# A nanobody against a Paracoccus head-tail adaptor protein

Target, the head-tail adaptor protein (possibly one domain of it): MSEDHLRSGRRRDTVVFQSPVESRDRDGKLVQGWEDQFTVSAHVKPLRGSEAVMQARVSARAPAILSVRLSAQTLRIMADWRAVVEGRIFDLKELPRRTNRPRFLEMLVEAGG

Starting nanobody: QVQLVESGGGVVQTGDSLMLSCTVSGHISSIILMGWFRQTPRKQREFVAAIDRDGSITIYGNSVKGRFTVSRDNAKNMVYLRMNSLKPEDTAVYFCAVITGQGISAYDPSYYRYWGQGTQVTVSS

The two are predicted to dock like this:
Amino acid sequence: MSEDHLRSGRRRDTVVFQSPVESRDRDGKLVQGWEDQFTVSAHVKPLRGSEAVMQARVSARAPAILSVRLSAQTLRIMADWRAVVEGRIFDLKELPRRTNRPRFLEMLVEAGG
Amino acid sequence: QVQLVESGGGVVQTGDSLMLSCTVSGHISSIILMGWFRQTPRKQREFVAAIDRDGSITIYGNSVKGRFTVSRDNAKNMVYLRMNSLKPEDTAVYFCAVITGQGISAYDPSYYRYWGQGTQVTVSS
Repeated sequence: MSEDHLRSGRRRDTVVFQSPVESRDRDGKLVQGWEDQFTVSAHVKPLRGSEAVMQARVSARAPAILSVRLSAQTLRIMADWRAVVEGRIFDLKELPRRTNRPRFLEMLVEAGG
Repeated sequence: QVQLVESGGGVVQTGDSLMLSCTVSGHISSIILMGWFRQTPRKQREFVAAIDRDGSITIYGNSVKGRFTVSRDNAKNMVYLRMNSLKPEDTAVYFCAVITGQGISAYDPSYYRYWGQGTQVTVSS
């Protein structure tokens, strides 16, 4: 019998958190952009269920729970920020919240299509 | 419910130090983050500093980092803001506020459920 069944949720990813920023182009027009704020280790747990994928008519939607350590950096996260995991962009669907695991924050995120 | 009362404001000169206090009462066990904000008549509330429930994590706004220190005394249920090297631009009404909900973000005032009445700090040239 394999120990693989006991190790779920152990993968670690590098996550860059980005804040929205507006700038002006050469014509003085406002342009929406993103600014890197910090990079942290995180755990990305895809929300279970082909049901979520099947219900979404958009095949690219991918809800997940993103877990990070509670820190002075992660306390800066705001609702309009986003997370980038290995080039994939995740929108925050909720602010980070405390869990029963001390020193960790969780947040629902969703990748676009 | 949580009640917050700030004290310690006043008029000081550029370069002086001042300590603000926030007395916390009520359902203190529900508090997960305690913060200080400030407001001038012409601007929105600016994040100043915050401290987590355990006191192990502090965070500061860019304009005050290195000059201000947030701390707490759990036995007295108080939060302090020590302000050193004060400048005229620090003149503002200072508010103590707390987060009691599940969501947490130090910079977002909309997640702070309870607020004090504020205390005026004036720094003259």

The site lay mostly on two stretches of the target. One ran from L70 to M78, with L75 and R76 in a helix. The other was the loop from E94 to R103, with L105 on a neighbouring strand. Numbering is sequential along each chain rather than by an antibody scheme.

Initially, the binder's CDR3 lay across target L75, R76, M78 and L95 and hydrogen-bonded to the backbone of L75, I77 and P96. CDR2 covered target L70 to A72 and L75, while CDR1 met target R98.

The structures were all predicted, and the binding verdicts were computed from them, not measured. Each candidate was made from, and compared with, the best design so far, called the parent.

## The face around target A72 and L75

I to R at position 59: a far worse binder, by prediction. In the parent, this CDR2 isoleucine rested against target A72 and L75. The candidate could not be docked reliably, so its contacts were unknown. A long, positive side chain probably suited neither that nonpolar patch nor the nearby target R76.

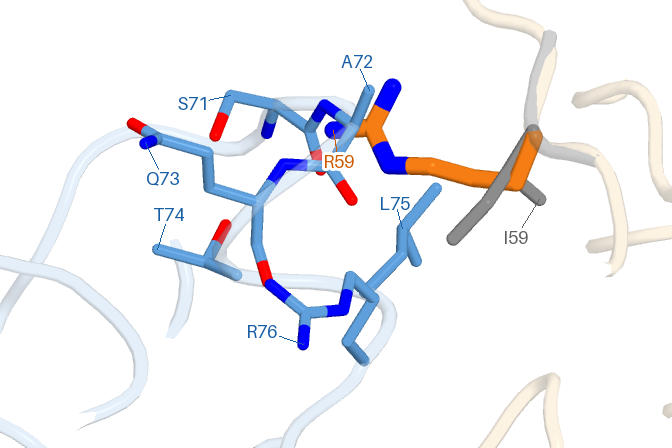
I to R at position 59, laid onto the parent's pose near target A72, L75 and R76, with the old side chain gray, the new one orange and target residues blue. Throughout, dashed lines are the polar contacts of just the one model drawn; only those that persist from model to model count as bonds in the text.

Carrying A to K at position 106, the binder was predicted to attach far less firmly. This CDR3 alanine had touched target L75 and shared a backbone hydrogen bond with it. Lysine gave no trustworthy pose, plausibly because it put a charge where the two backbones needed to approach closely.

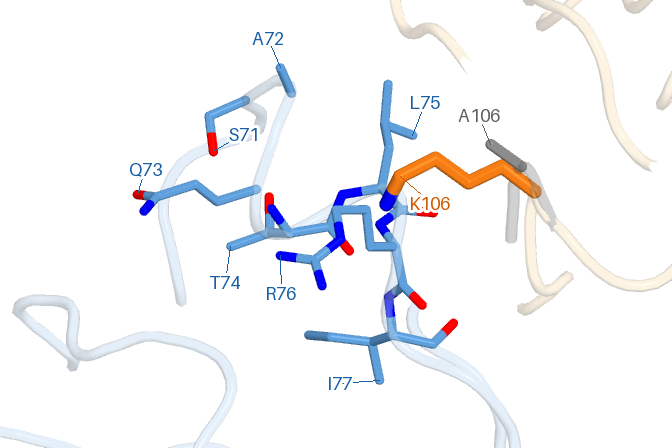
A to K at position 106, overlaid on the parent's pose beside target A72, L75 and R76.

The binder bearing A to D at position 106 was also expected to stick far worse than the parent. Aspartate might have looked like a partner for target R76, but again no credible complex emerged. With both signs of charge faring badly, the likely problem was the cost of stripping water from a charged group against L75.

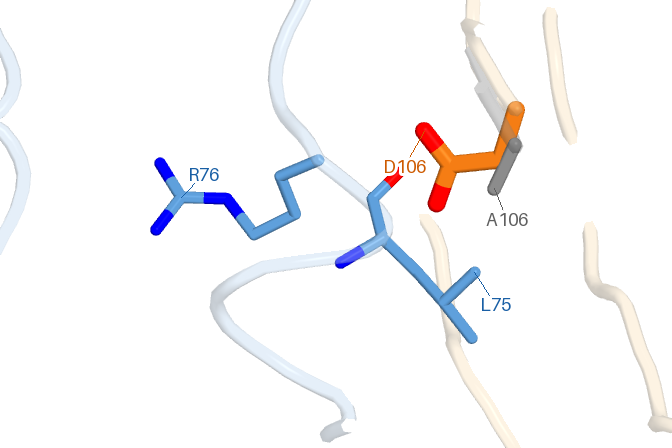
A to D at position 106, superimposed on the parent's pose with target L75 and R76.

For I to Y at position 32 together with I to S at position 59, the computed result was a gain over the parent. In CDR1, Y32 lay against target R98 as isoleucine had, now offering a flat ring of the kind arginine often favors. S59 traded nonpolar contact with target A72 and L75 for a hydrogen bond to the A72 backbone. Target L75 also gained binder L33 as a neighbour and lost binder I104. Neither mutation was tested alone, so the credit could not be divided. This candidate became the parent.

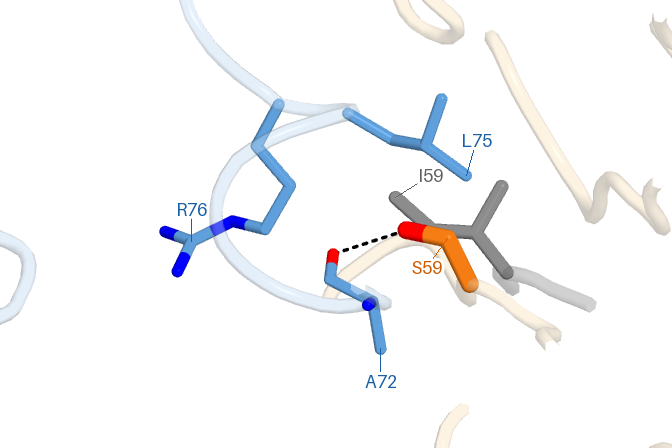
I to S at position 59, with target A72, L75 and R76.

## Along CDR3

The binder was changed by G to Y at position 103, and a large predicted enhancement followed. Glycine had only grazed target P96 and R97. Tyrosine reached target L95 and R97, and binder Y32 picked up contact with target L70. The ring probably filled unused space, covering both a leucine and the long arm of an arginine. The mutation was carried forward.

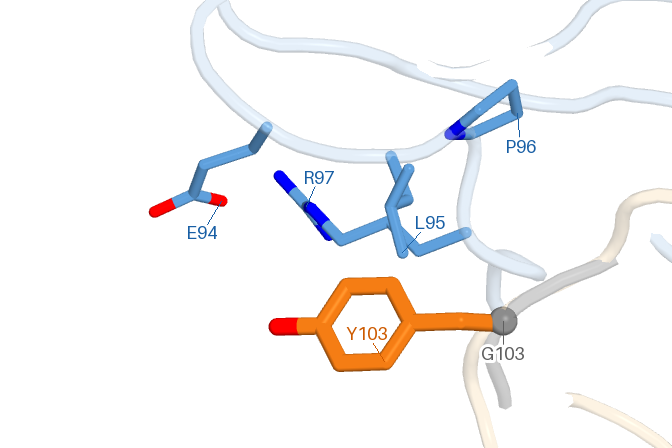
G to Y at position 103, beside target E94, L95, P96 and R97.

I to W at position 104: a much weaker binder in the model. Isoleucine had sat against target R98 and L105, with a backbone hydrogen bond to P96. Tryptophan kept all that and reached target L70 and L75, which binder I57 now touched too. However, binder Y32 left L70, and target R103 lost a salt bridge from binder D52 and a hydrogen bond from binder S56. The indole may have been too large, shifting the neighbouring loops as it wedged in.

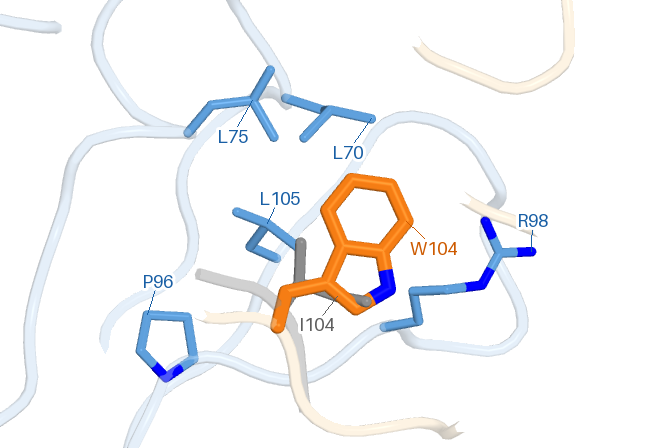
I to W at position 104, among target L70, L75, P96, R98 and L105.

With Y to L at position 111, the binder was expected to attach more firmly. Both side chains, late in CDR3, leaned on target L95, so the contacts did not explain the gain. Perhaps leucine fitted more neatly now that binder Y103 shared that residue. This became the new parent.

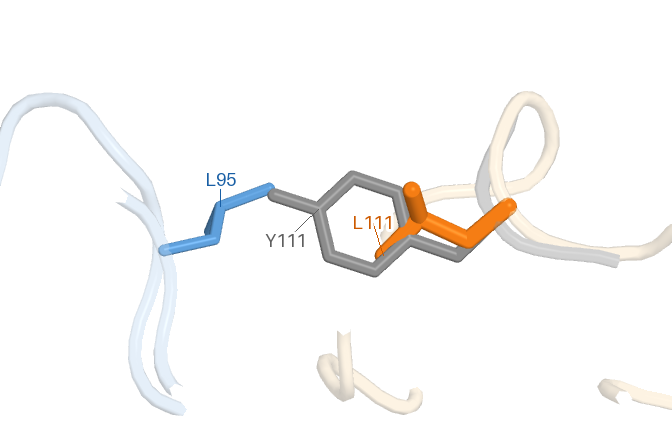
Y to L at position 111, next to target L95.

The binder bearing Y to D at position 107 and D to E at position 108 was predicted to stick far worse than the parent. Y107 had covered target R76 and M78, whereas D108 by now only brushed target L95. The candidate had no dependable pose. Replacing a ring with a small charged group beside methionine seemed the likelier cause, although the pair was never separated.

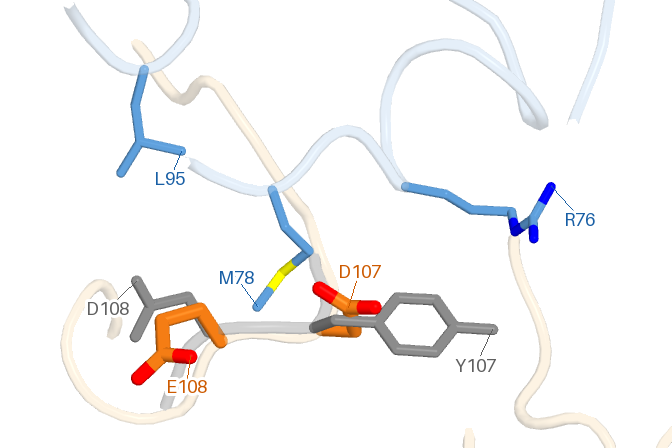
Y to D at position 107 and D to E at position 108, laid onto the parent's pose near target R76, M78 and L95.

For Y to M at position 103 combined with A to W at position 106, the modelled result was a loss relative to the parent. Methionine kept target L95 but gave up R97. Tryptophan retained both of alanine's interactions with target L75, spread onto A72 and R76, and hydrogen-bonded to the A72 backbone. Nearby contacts shuffled, with binder I104 replacing L33 on target L75. Either mutation could have been responsible. Still, a pose survived with tryptophan at 106, suggesting that charge had troubled that position more than size.

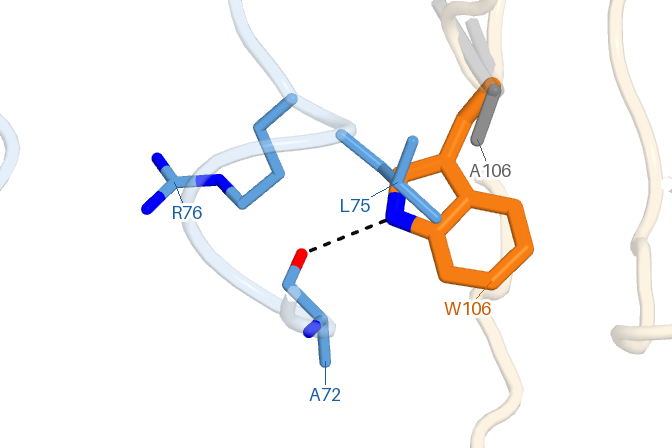
A to W at position 106, with target A72, L75 and R76.

## The loops around target L70, R98 and R103

The mutations Y to W at position 32 and I to Q at position 57 were followed by a severe predicted impairment. Y32 had spanned target L70 and R98, while I57 in CDR2 lay on L70 and S71. No convincing complex was found. A larger ring and a polar amide could each have disturbed the cover over L70, and their effects could not be told apart.

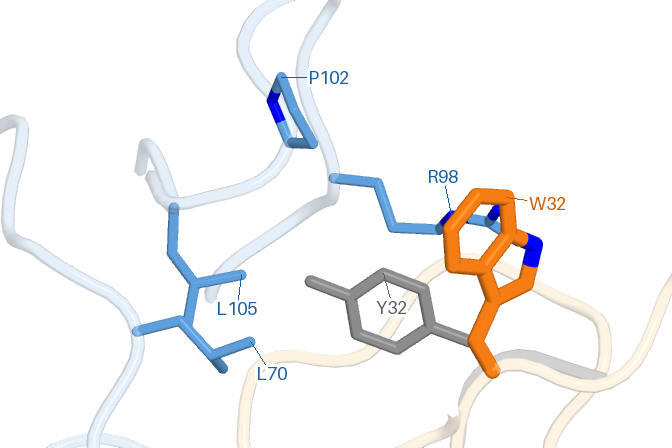
Y to W at position 32, overlaid on the parent's pose among target L70, R98, P102 and L105.

G to L at position 101: a worse binder, as computed. This CDR3 glycine had hydrogen-bonded through its backbone to target R98. Leucine made no lasting contact with the target, and binder Y32 slipped off target L70. Glycine can adopt backbone angles that other residues resist, and the hydrogen bond may have depended on that freedom.

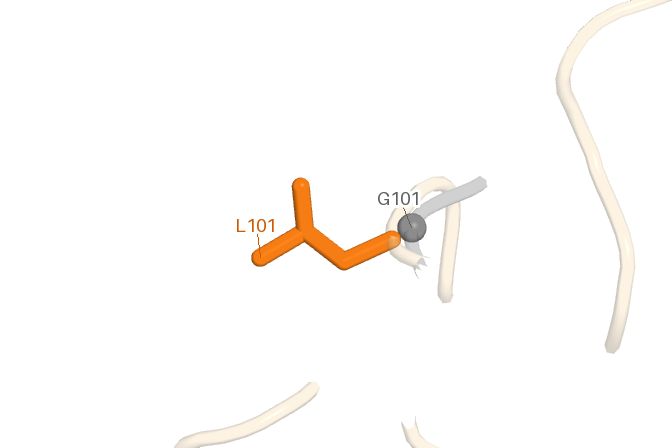
G to L at position 101, with no target residue close enough to draw.

Carrying D to E at position 54, the binder was predicted to attach about as firmly as before. Both acids, in CDR2, only skimmed target R103. The extra methylene preserved the charge and made no new contact, and the parent was kept.

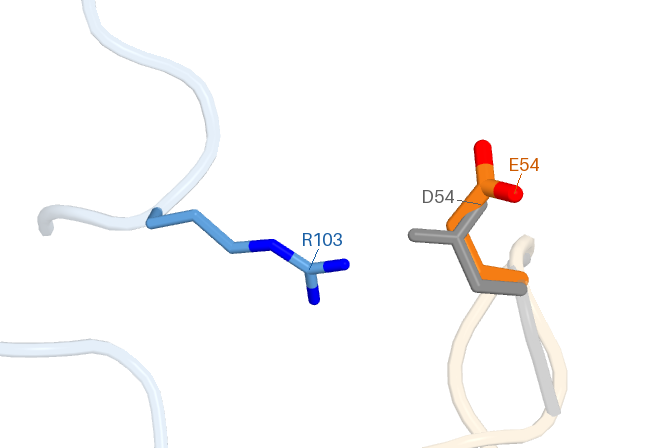
D to E at position 54, near target R103.

The binder bearing I to L at position 104 was expected to stick about as well as the parent. Leucine preserved the backbone bond to target P96 and the contacts with R98 and L105. Elsewhere, binder I57 gained target A72, Y32 lost target L70, and R53 moved away from the like-charged target R98. Set beside tryptophan, this suggested that size mattered more here than branching. Isoleucine stayed.

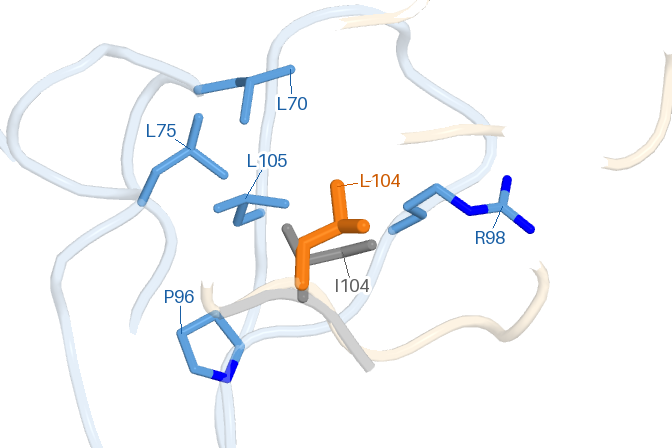
I to L at position 104, surrounded by target L70, L75, P96, R98 and L105.

For G to W at position 101, the prediction was a heavy loss relative to the parent. Like leucine, tryptophan forfeited the backbone bond to target R98 and found no stable contact of its own. Binder Q102 settled against target R97, while Y32 again left target L70. Both replacements fitted the idea that this part of the loop needed glycine, with the bulkier one costing more.

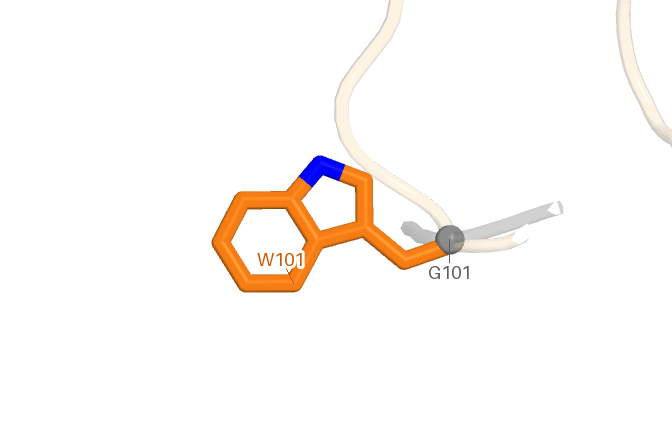
G to W at position 101, with no target residue within drawing range.

The binder was changed by D to F at position 54, and modelled binding fell sharply. Aspartate had made only marginal contact with target R103, yet phenylalanine left no reliable pose. That slight contact hardly explained the drop. Since glutamate was tolerated, negative charge near the arginine, or simply a polar residue in this loop, may have mattered.

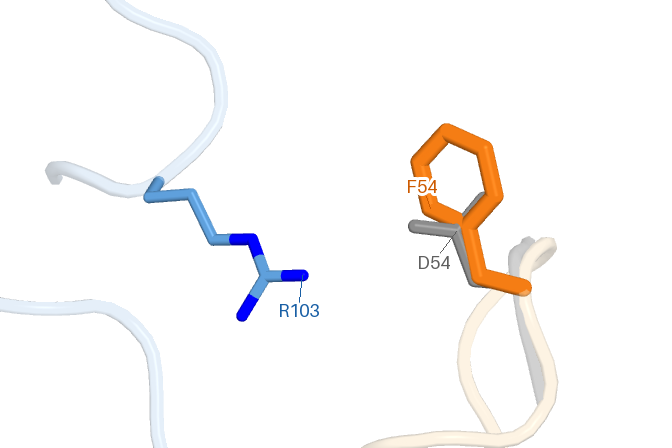
D to F at position 54, superimposed on the parent's pose near target R103.

L to F at position 33: a poorer predicted binder. The CDR1 leucine had touched target L75, and phenylalanine reached both L75 and L70. Binder Y32 exchanged its L70 contact for a hydrogen bond to target R98, and binder R53 drew away from that arginine. These changes did not clearly explain the loss, though the ring may have crowded an occupied space.

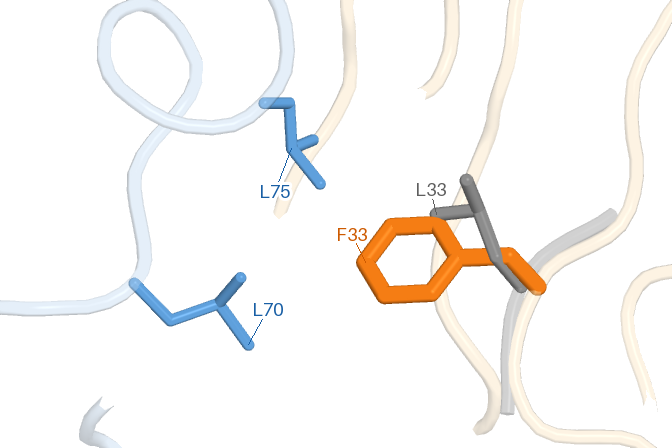
L to F at position 33, with target L70 and L75.

With S to N at position 30 and I to K at position 57, the binder was expected to attach far less firmly. S30 in CDR1 had scarcely met target R98, whereas I57 had covered target L70 and S71. The candidate's placement was too uncertain to read. Lysine on a nonpolar patch of an arginine-rich surface was the stronger suspect, but it was not tested alone.

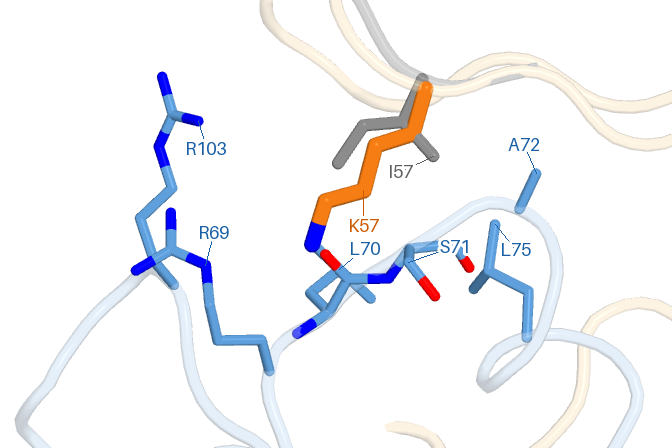
I to K at position 57, laid onto the parent's pose near target R69, L70, S71 and R103.

The binder bearing D to T at position 52 was predicted to stick about as well as the parent. Both CDR2 residues only brushed target L70, so the acid appeared dispensable in this background, despite its earlier salt bridge. Binder R53 moved away from target R98, and Y32 lost target L70. That contact had now vanished in two neutral candidates, making it a weak explanation for the losses elsewhere. The parent was retained.

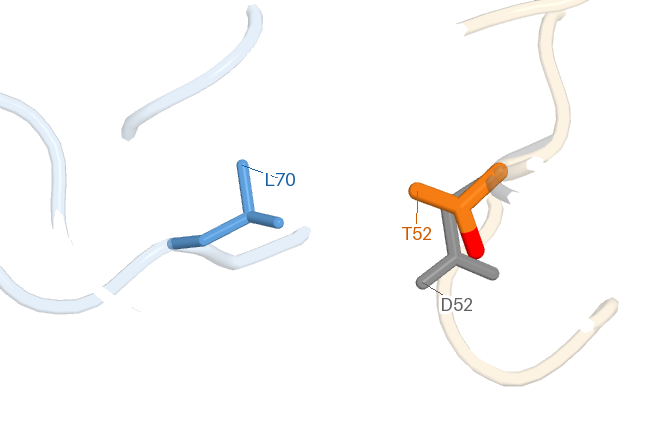
D to T at position 52, beside target L70.

## The whole interface

The best design carried I to Y at position 32, I to S at position 59, G to Y at position 103 and Y to L at position 111. It was predicted to bind far better than the starting nanobody, with a confidently modelled interface.

Final sequence: QVQLVESGGGVVQTGDSLMLSCTVSGHISSIYLMGWFRQTPRKQREFVAAIDRDGSITSYGNSVKGRFTVSRDNAKNMVYLRMNSLKPEDTAVYFCAVITGQYISAYDPSLYRYWGQGTQVTVSS

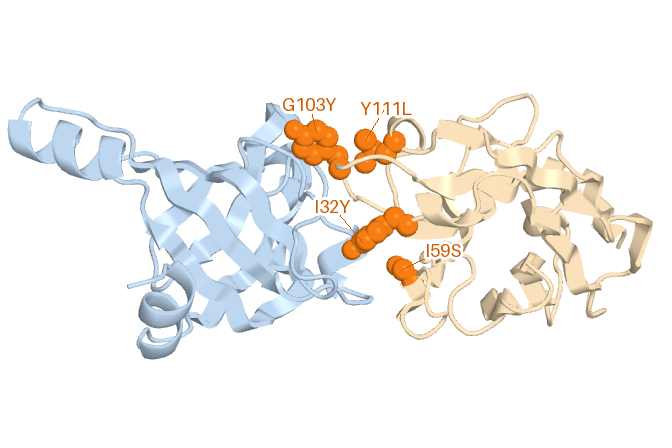
The final complex, with the target pale blue, the binder pale orange and the side chains that differ from the start as orange spheres.

The predictions favored a CDR3 held by backbone hydrogen bonds, from binder G101 and Q102 to target R98, I104 to target P96, and A106 to target L75. Binder S105 added a bond to the backbone of target I77. Within that loop, they preferred glycine at 101, isoleucine or leucine at 104, and a small, uncharged residue at 106. Tyrosine at 103 over target L95 and R97 gave the largest single gain, and leucine suited 111.

Around that core, the models favored leucine at binder position 33 against target L75 and an acid at 54 near target R103. On evidence from paired mutations only, they also favored tyrosine at 32 against target R98, isoleucine at 57 on target L70, serine at 59 by target A72, and tyrosine at 107 over target R76 and M78.

The changes to avoid were charge at binder position 106, arginine at 59, bulk at 101, larger rings at 33, 54 or 104, and probably polar or charged replacements at 57 and 107. Although the site was rich in arginine, the predictions rewarded well-fitted uncharged side chains that left the backbone pairing intact.